# Fitting a nanobody loop to a DUF503 protein

The site on this bacterial DUF503 domain-containing protein posed a problem of mixed chemistry. An exposed strand offered backbone hydrogen bonds and alternated acidic with hydrophobic side chains, while a neighbouring helix added both polar and nonpolar surface. A binder had to cover the greasy parts while accommodating the charges.

Target sequence: MSNSIVGLCTIELYLPGMSSLKDKRRILKSLLTRMRNTFNVAAAEVGHQDKWQVALISFTTVSNSAAYTQRVLEDVLRWIDGAFPDIQVMSEEIDLL

Starting nanobody: DVQLVESGGGLVQAGGSLRVSCAASGRTSIIKNTGWFRQAPGKEREFVAAIFFSDDSTYYADSVKGRFTISRDSAKNTVYLQMNSLKPEDTAVYYCAAGWVSKVPISHLAEVASYWGQGTQVTVSS

Predicted complex (target, then binder):
């Protein structure tokens, strides 16, 4: 019996105070790099690349447990709130597949 | 946080109908799905029905398909289970459960549920 559960979380971020795409890209690079180093996830910016104060990012993980997979994604969300207080998560969607 | 309260249980004769309700309060905007589960004395808890809020898709256990209908009223933050053609085998405590995930295979729904109600008793007499 297969126990492989893939989790995908997509979040919309609001980044107040960004005054250029360069500033946005710098903080998103830091966020994505630290996320991959802190958690067992793959992650990327997937939308709003041309906007200064909004970003859409996705991150994904896999395990043999739906509850654990969900917990990893939720831990990433809590970590973003703690580590990047100037970034607001405006919405999130979690899919377990 | 979120609280779920079931209501509408009771005693009904076989062939009868009952509607149970699951009212959510607190930070209800985070809820993305609601499911109904039931547990009869001496048996394991089993899945009954679920609704996912993103597209209103609904799912039913084979034992209740065609007899039960899950629905929701988003304005009242309430999910309903309309139970028709009730059988003595439907006798159980009915629990609602809610979660944050927008999609999940039904076999994992209970595992990832974040909030559970206290249950409402449904008794079907023959």
């Amino acid at each position: 019996m297969s126990n492989s559960i893939v989790g995908l979380c997509t979040i919309e971020l609001y980044l107040p105070g960004m005054s250029s795409l360069k500033d946005k890209r710098r903080i998103l690079k830091s966020l994505l790099t630290r996320m991959r180093n802190t958690f067992n996830v793959a992650a990327a910016e997937v939308g709003h690349q041309d906007k200064w104060q909004v970003a859409l990012i996705s991150f994904t993980t896999v395990s043999n447990s739906a509850a654990y997979t969900q917990r990893v994604l939720e831990d990433v969300l809590r970590w973003i709130d703690g580590a990047f207080p100037d970034i607001q998560v405006m919405s999130e969607e979690i899919d377990l597949l | 946080d979120v609280q779920l309260v079931e209501s509408g249980g009771g005693l009904v004769q076989a062939g009868g109908s009952l509607r149970v309700s699951c009212a959510a309060s607190g930070r209800t905007s985070i809820i993305k799905n609601t499911g109904w589960f039931r547990q009869a004395p001496g048996k394991e808890r089993e899945f009954v029905a679920a609704i996912f809020f993103s597209d209103d898709s609904t799912y039913y256990a084979d034992s209740v398909k065609g007899r039960f209908t899950i629905s929701r009223d988003s304005a009242k933050n309430t999910v309903y289970l309309q139970m028709n053609s009730l059988k003595p085998e439907d006798t159980a405590v009915y629990y609602c459960a809610a979660g944050w995930v927008s999609k999940v295979p039904i076999s994992h729904l209970a595992e990832v549920a974040s909030y559970w109600g206290q249950g409402t008793q449904v008794t079907v007499s023959s």

Numbering runs sequentially along each chain, without an antibody scheme. All structures and outcomes here were computed, and none was tested experimentally.

The nanobody's CDR3 loop paired with the target strand at I94 and L96 and reached the helix at A66, A67, Q70 and E74. Each design was compared with the template, the best sequence up to that point, and every change refers to the nanobody.

## V101G

V101G is expected to hurt binding severely. The valine had rested against target Q70, I94 and L96, between helix and strand, and with glycine no reliable complex emerged. Removing the side chain probably emptied a hydrophobic niche and loosened the loop. The template kept valine.

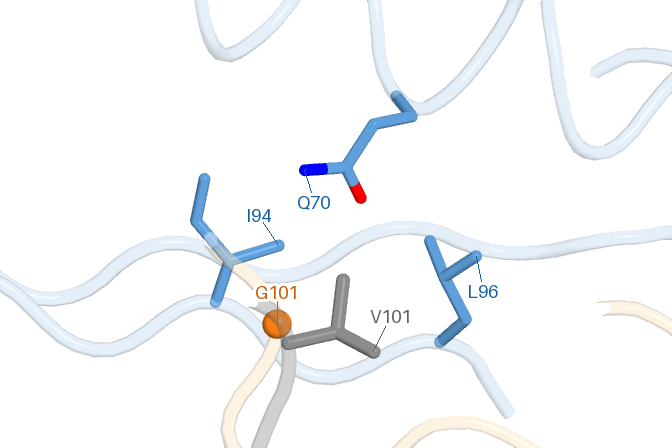
V101G is shown beside target Q70, I94 and L96, with the old side chain gray, the new one orange and target residues blue. Each close-up shows one of several predicted models, with close polar atoms joined by dashes; the discussion ignores those that don't recur across predictions.

## K103W/V112S

Together, K103W/V112S are expected to hurt and were dropped. K103 had lain against target D95 and paired its backbone with L96, while V112 had covered target A66 and L96. The new binding position was uncertain. Lost positive charge or lost hydrophobic cover could each have been responsible.

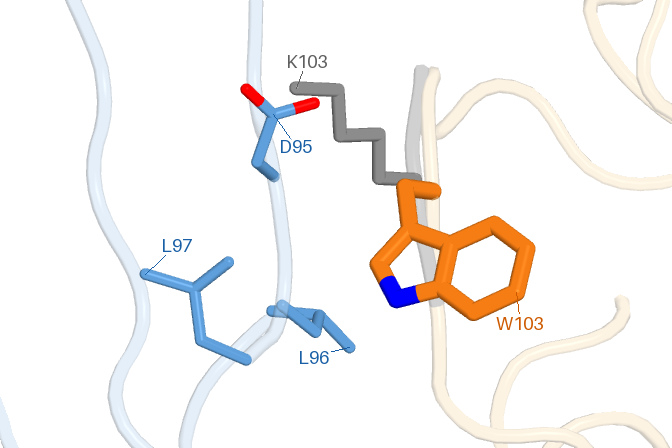
K103W is shown with target D95, L96 and L97.

## V101G/V104I/E111A

V101G/V104I/E111A is expected to hurt badly, so the template stood. V104 had touched target L96, and E111 had hydrogen-bonded to target S65 and the backbone of A66 and A67. No dependable pose remained. Since V101G was damaging alone, this design said little about its companions.

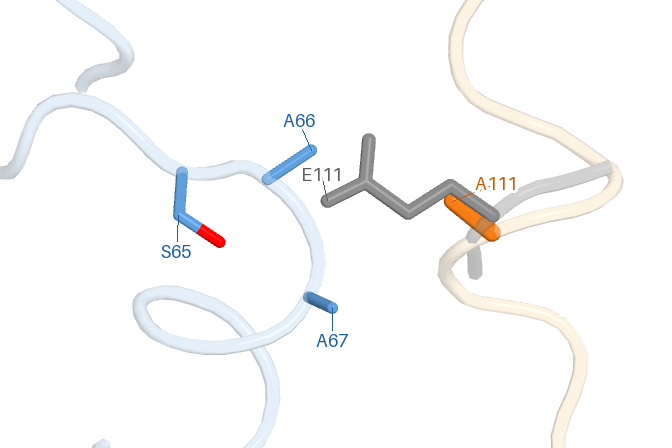
E111A is shown with target S65, A66 and A67.

## K32A/V101A/K103D

K32A/V101A/K103D is expected to hurt greatly and was not kept. K32, in CDR1, had only grazed target E92. In CDR3, alanine shrank the hydrophobic side chain at 101, and aspartate put a negative charge where lysine had met target D95. Either plausibly contributed, but the complex was too uncertain to interpret.

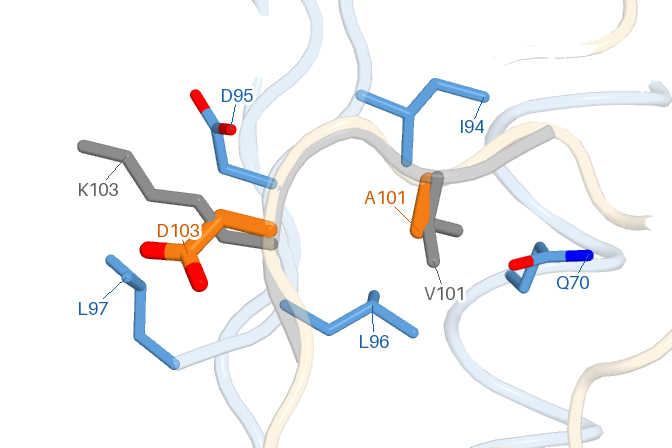
K103D and V101A are shown with target Q70, I94, D95, L96 and L97.

## S102A/P105N/S114Q

S102A/P105N/S114Q is expected to make little difference, and the template stayed. Like serine, A102 touched target E93 and paired with the I94 backbone, which needs no hydroxyl. N105 gave up proline's contact with target L97 and merely brushed L96. Q114 gained a hydrogen bond to target E74, while E111 lost its bond to S65. Gains and losses may have cancelled.

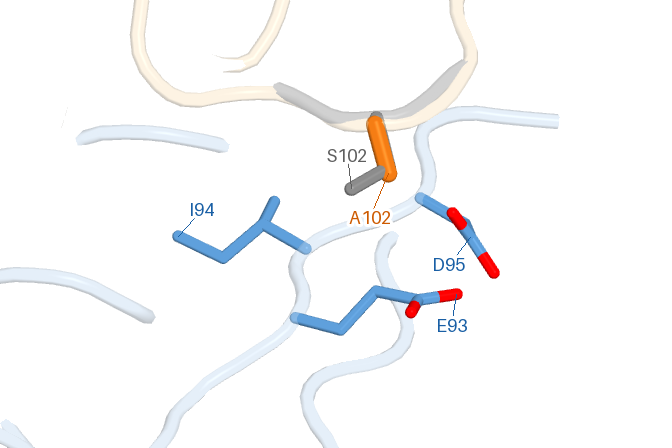
S102A is shown with target E93, I94 and D95.

## D56G/W100D

D56G/W100D is expected to help, and it became the template. Position 56, in CDR2, had no stable target contact before or after. W100 had leaned on target E74, whereas aspartate hydrogen-bonded to target Q70 despite sitting near E74's like charge. A small polar group may have suited this helix better, although neither change was tried alone.

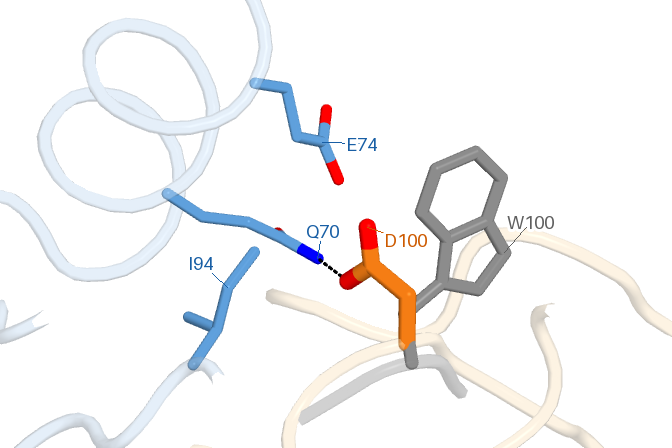
W100D is shown with target Q70, E74 and I94.

## S114H

On its own, S114H is expected to help, and it was carried forward. Serine had scarcely reached target Q70, but histidine hydrogen-bonded to both Q70 and E74. Its longer reach and ring nitrogens, able to donate or accept hydrogen bonds, likely suited this polar face.

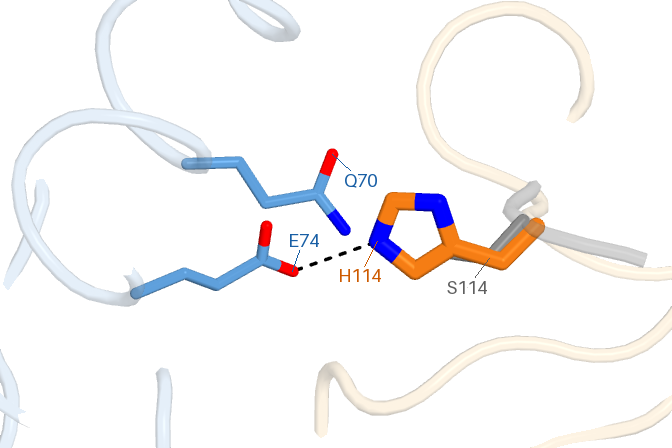
S114H is shown with target Q70 and E74.

## K103R

K103R is expected to leave binding about the same and was not adopted here. Arginine preserved the contact with target D95 and the backbone bond to L96, adding a salt bridge to D95 and contact with L97. An exposed salt bridge competes with water, which may explain the lack of gain.

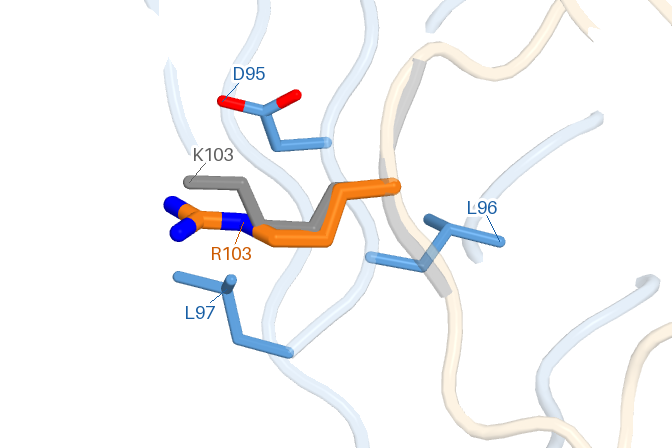
K103R is shown with target D95, L96 and L97.

## P105D

P105D is expected to be neutral, so proline remained. In this template it only skimmed target L96 and L97, and aspartate made no lasting contact. The position apparently contributed little.

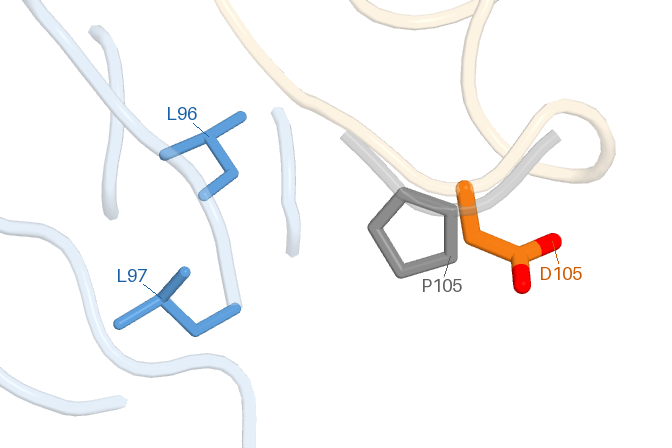
P105D is shown with target L96 and L97.

## V101I/K103I/E111L

V101I/K103I/E111L is expected to hurt severely and was discarded. It enlarged the side chain against target Q70, I94 and L96, removed the positive charge beside D95, and took away the carboxylate bonded to the A66 and A67 backbone. No trustworthy pose resulted. Hydrophobic side chains could not supply those polar interactions, though the blame could not be divided.

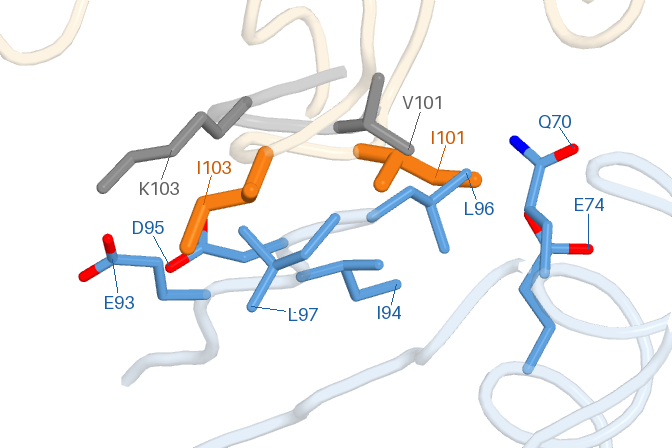
K103I and V101I are overlaid on the earlier design's pose, with target Q70, E74, E93, I94, D95, L96 and L97.

## S54H/S102T/K103R

In combination, S54H/S102T/K103R are expected to help, and all entered the template. Position 54 in CDR2 made no persistent target contact either way. T102 kept serine's contact with target E93 and backbone bond to I94, while R103 formed salt bridges to target E93 and D95. Threonine favors extended backbones and may have steadied the pairing. Arginine alone had been neutral, so the gain seemed to need at least one of its companions.

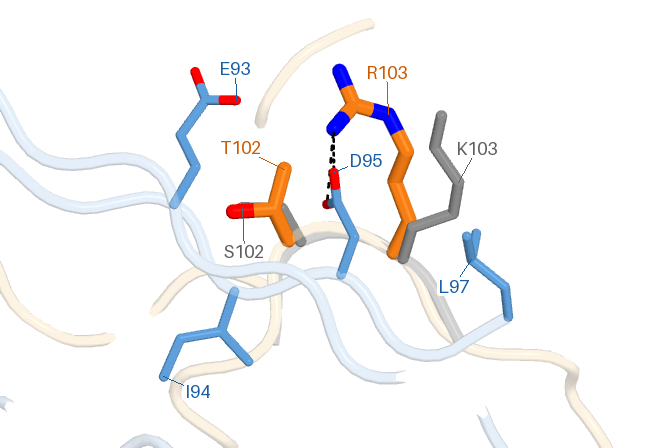
K103R and S102T are shown with target E93, I94, D95 and L97.

## D100T

D100T is expected to hurt, and aspartate was retained. Locally, threonine looked attractive: it hydrogen-bonded to target Q70 and E74 and removed the like-charge pairing, while E111 regained target S65. However, K32 lost the salt bridge and backbone hydrogen bond it had by now formed with target E92, and V112 lost its backbone bond to Q70. Those wider losses probably outweighed the gains.

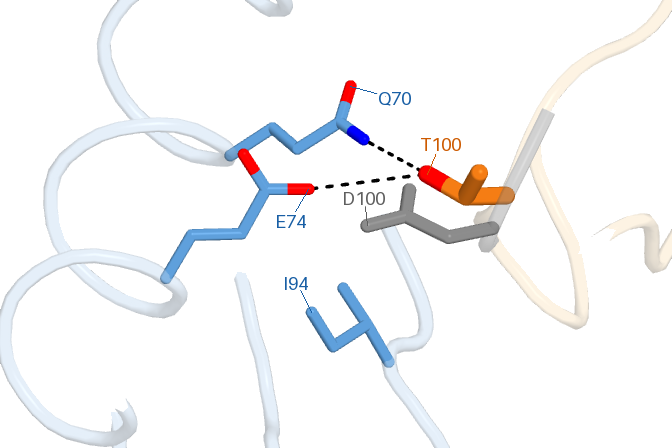
D100T is shown with target Q70, E74 and I94.

## D100Y/V101M

D100Y/V101M is expected to hurt heavily and was set aside. Tyrosine gave up the bond to target Q70 and hardly touched E74, while methionine kept valine's neighbours. R103 gained a backbone bond to target D95 and P105 settled against L96, but K32 lost target E92 and E111 lost its bond to the A66 backbone. The added bulk may have shifted the loop.

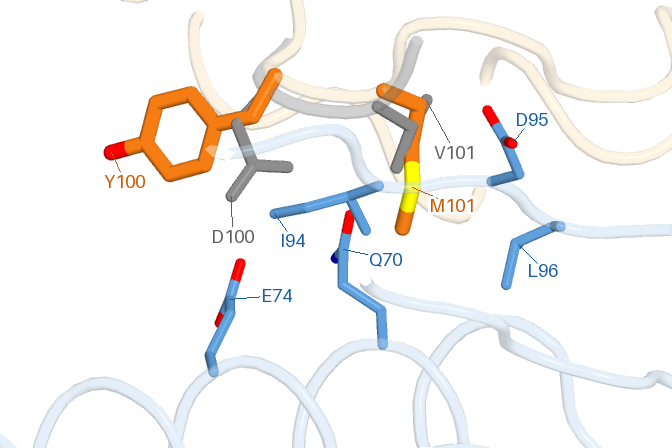
V101M and D100Y are shown with target Q70, E74, I94, D95 and L96.

## D100I/V101P/R103N

D100I/V101P/R103N is expected to hurt sharply, and the template was unchanged. The nanobody could not be placed reliably. Isoleucine lacked a polar group for target Q70, proline constrained the backbone beside I94 and L96, and asparagine had no charge for E93 and D95. Any of these could have mattered.

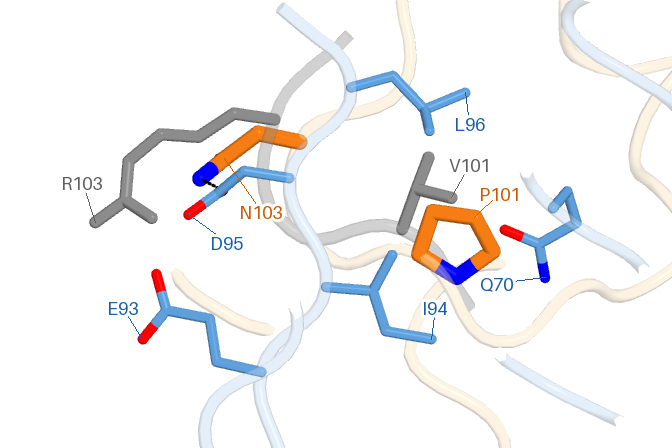
R103N and V101P are shown with target Q70, E93, I94, D95 and L96.

## T102I/P105S

T102I/P105S is expected to hurt greatly and was rejected. I102 kept the backbone bond to target I94 and touched D95 as well as E93, while S105 had no steady contact. K32 lost its bonds to target E92, and R103 its salt bridge to E93. Because 105 had tolerated other residues, a bulky hydrophobe among the acids was the likelier cause, though unproven.

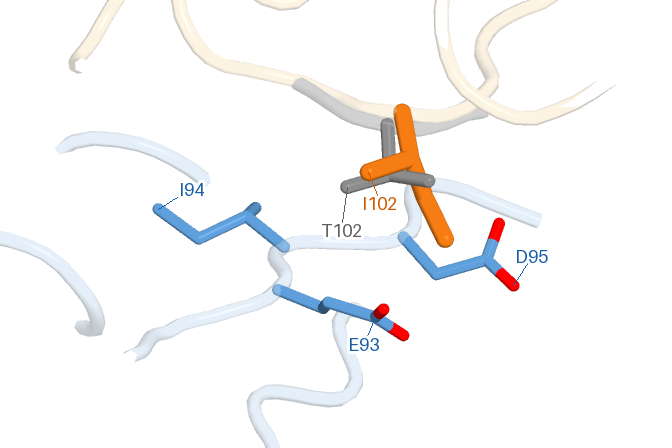
T102I is shown with target E93, I94 and D95.

## D100E

D100E is expected to hurt severely, so aspartate stayed. Glutamate remained near the negative charge of target E74 but lost the hydrogen bond to Q70, and K32 lost its salt bridge to target E92. One extra methylene apparently kept the repulsion while removing the compensation.

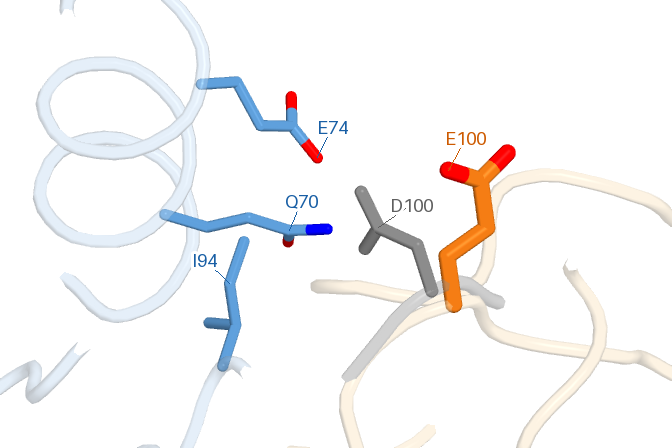
D100E is shown with target Q70, E74 and I94.

## R103N

R103N is expected to hurt and was not kept. Asparagine made backbone bonds to target I94 and L96 and hydrogen-bonded to D95, but the salt bridges to E93 and D95 disappeared. With lysine and arginine having performed alike, this suggested that positive charge mattered here.

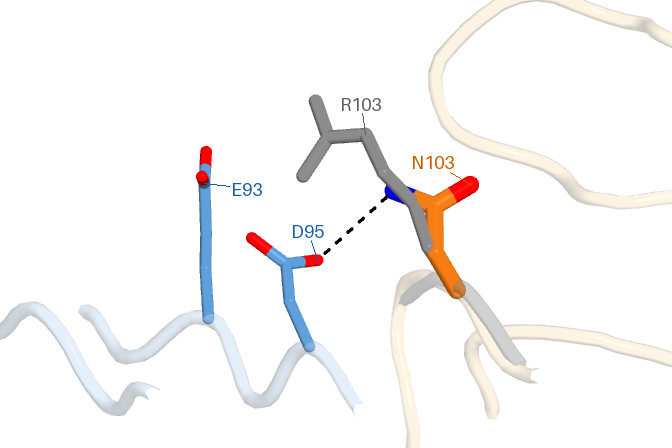
R103N is shown with target E93 and D95.

## What the predictions favor

The best design carried S54H/D56G/W100D/S102T/K103R/S114H. It had a confidently modelled interface and is expected to bind far better than the starting nanobody.

Final nanobody: DVQLVESGGGLVQAGGSLRVSCAASGRTSIIKNTGWFRQAPGKEREFVAAIFFHDGSTYYADSVKGRFTISRDSAKNTVYLQMNSLKPEDTAVYYCAAGDVTRVPISHLAEVAHYWGQGTQVTVSS

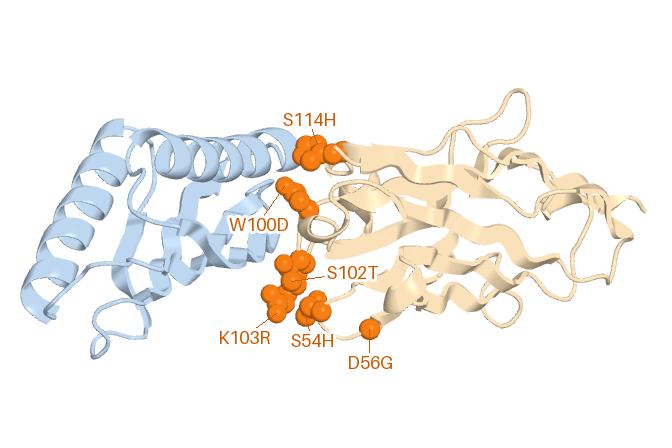
The final complex is shown with the target pale blue, the nanobody pale orange and side chains that differ from the start as orange spheres.

The predictions favor a CDR3 that pairs its backbone with target I94 and L96 and covers the nearby hydrophobic surface. Binder V101 appeared central, supported by V104 and V112 on target L96 and H108 on I5 and A66. Every design replacing V101 fared far worse, although only glycine was tried alone.

Along the acidic strand, they favor positive charge at binder 103 for target E93 and D95, lysine at 32 for E92, and a small residue such as threonine at 102. Along the helix, they favor short, polar aspartate at binder 100 for target Q70 and histidine at 114 for Q70 and E74. Binder E111 capped the backbone at target A66 and A67, though its contribution was never isolated. Binder 105 appeared tolerant.

The predictions argue against emptying position 101, lengthening the acid at 100, removing the charge at 103, and probably placing bulky hydrophobes among the target's acids. They also discourage gaining a local hydrogen bond at the expense of contacts elsewhere in the interface.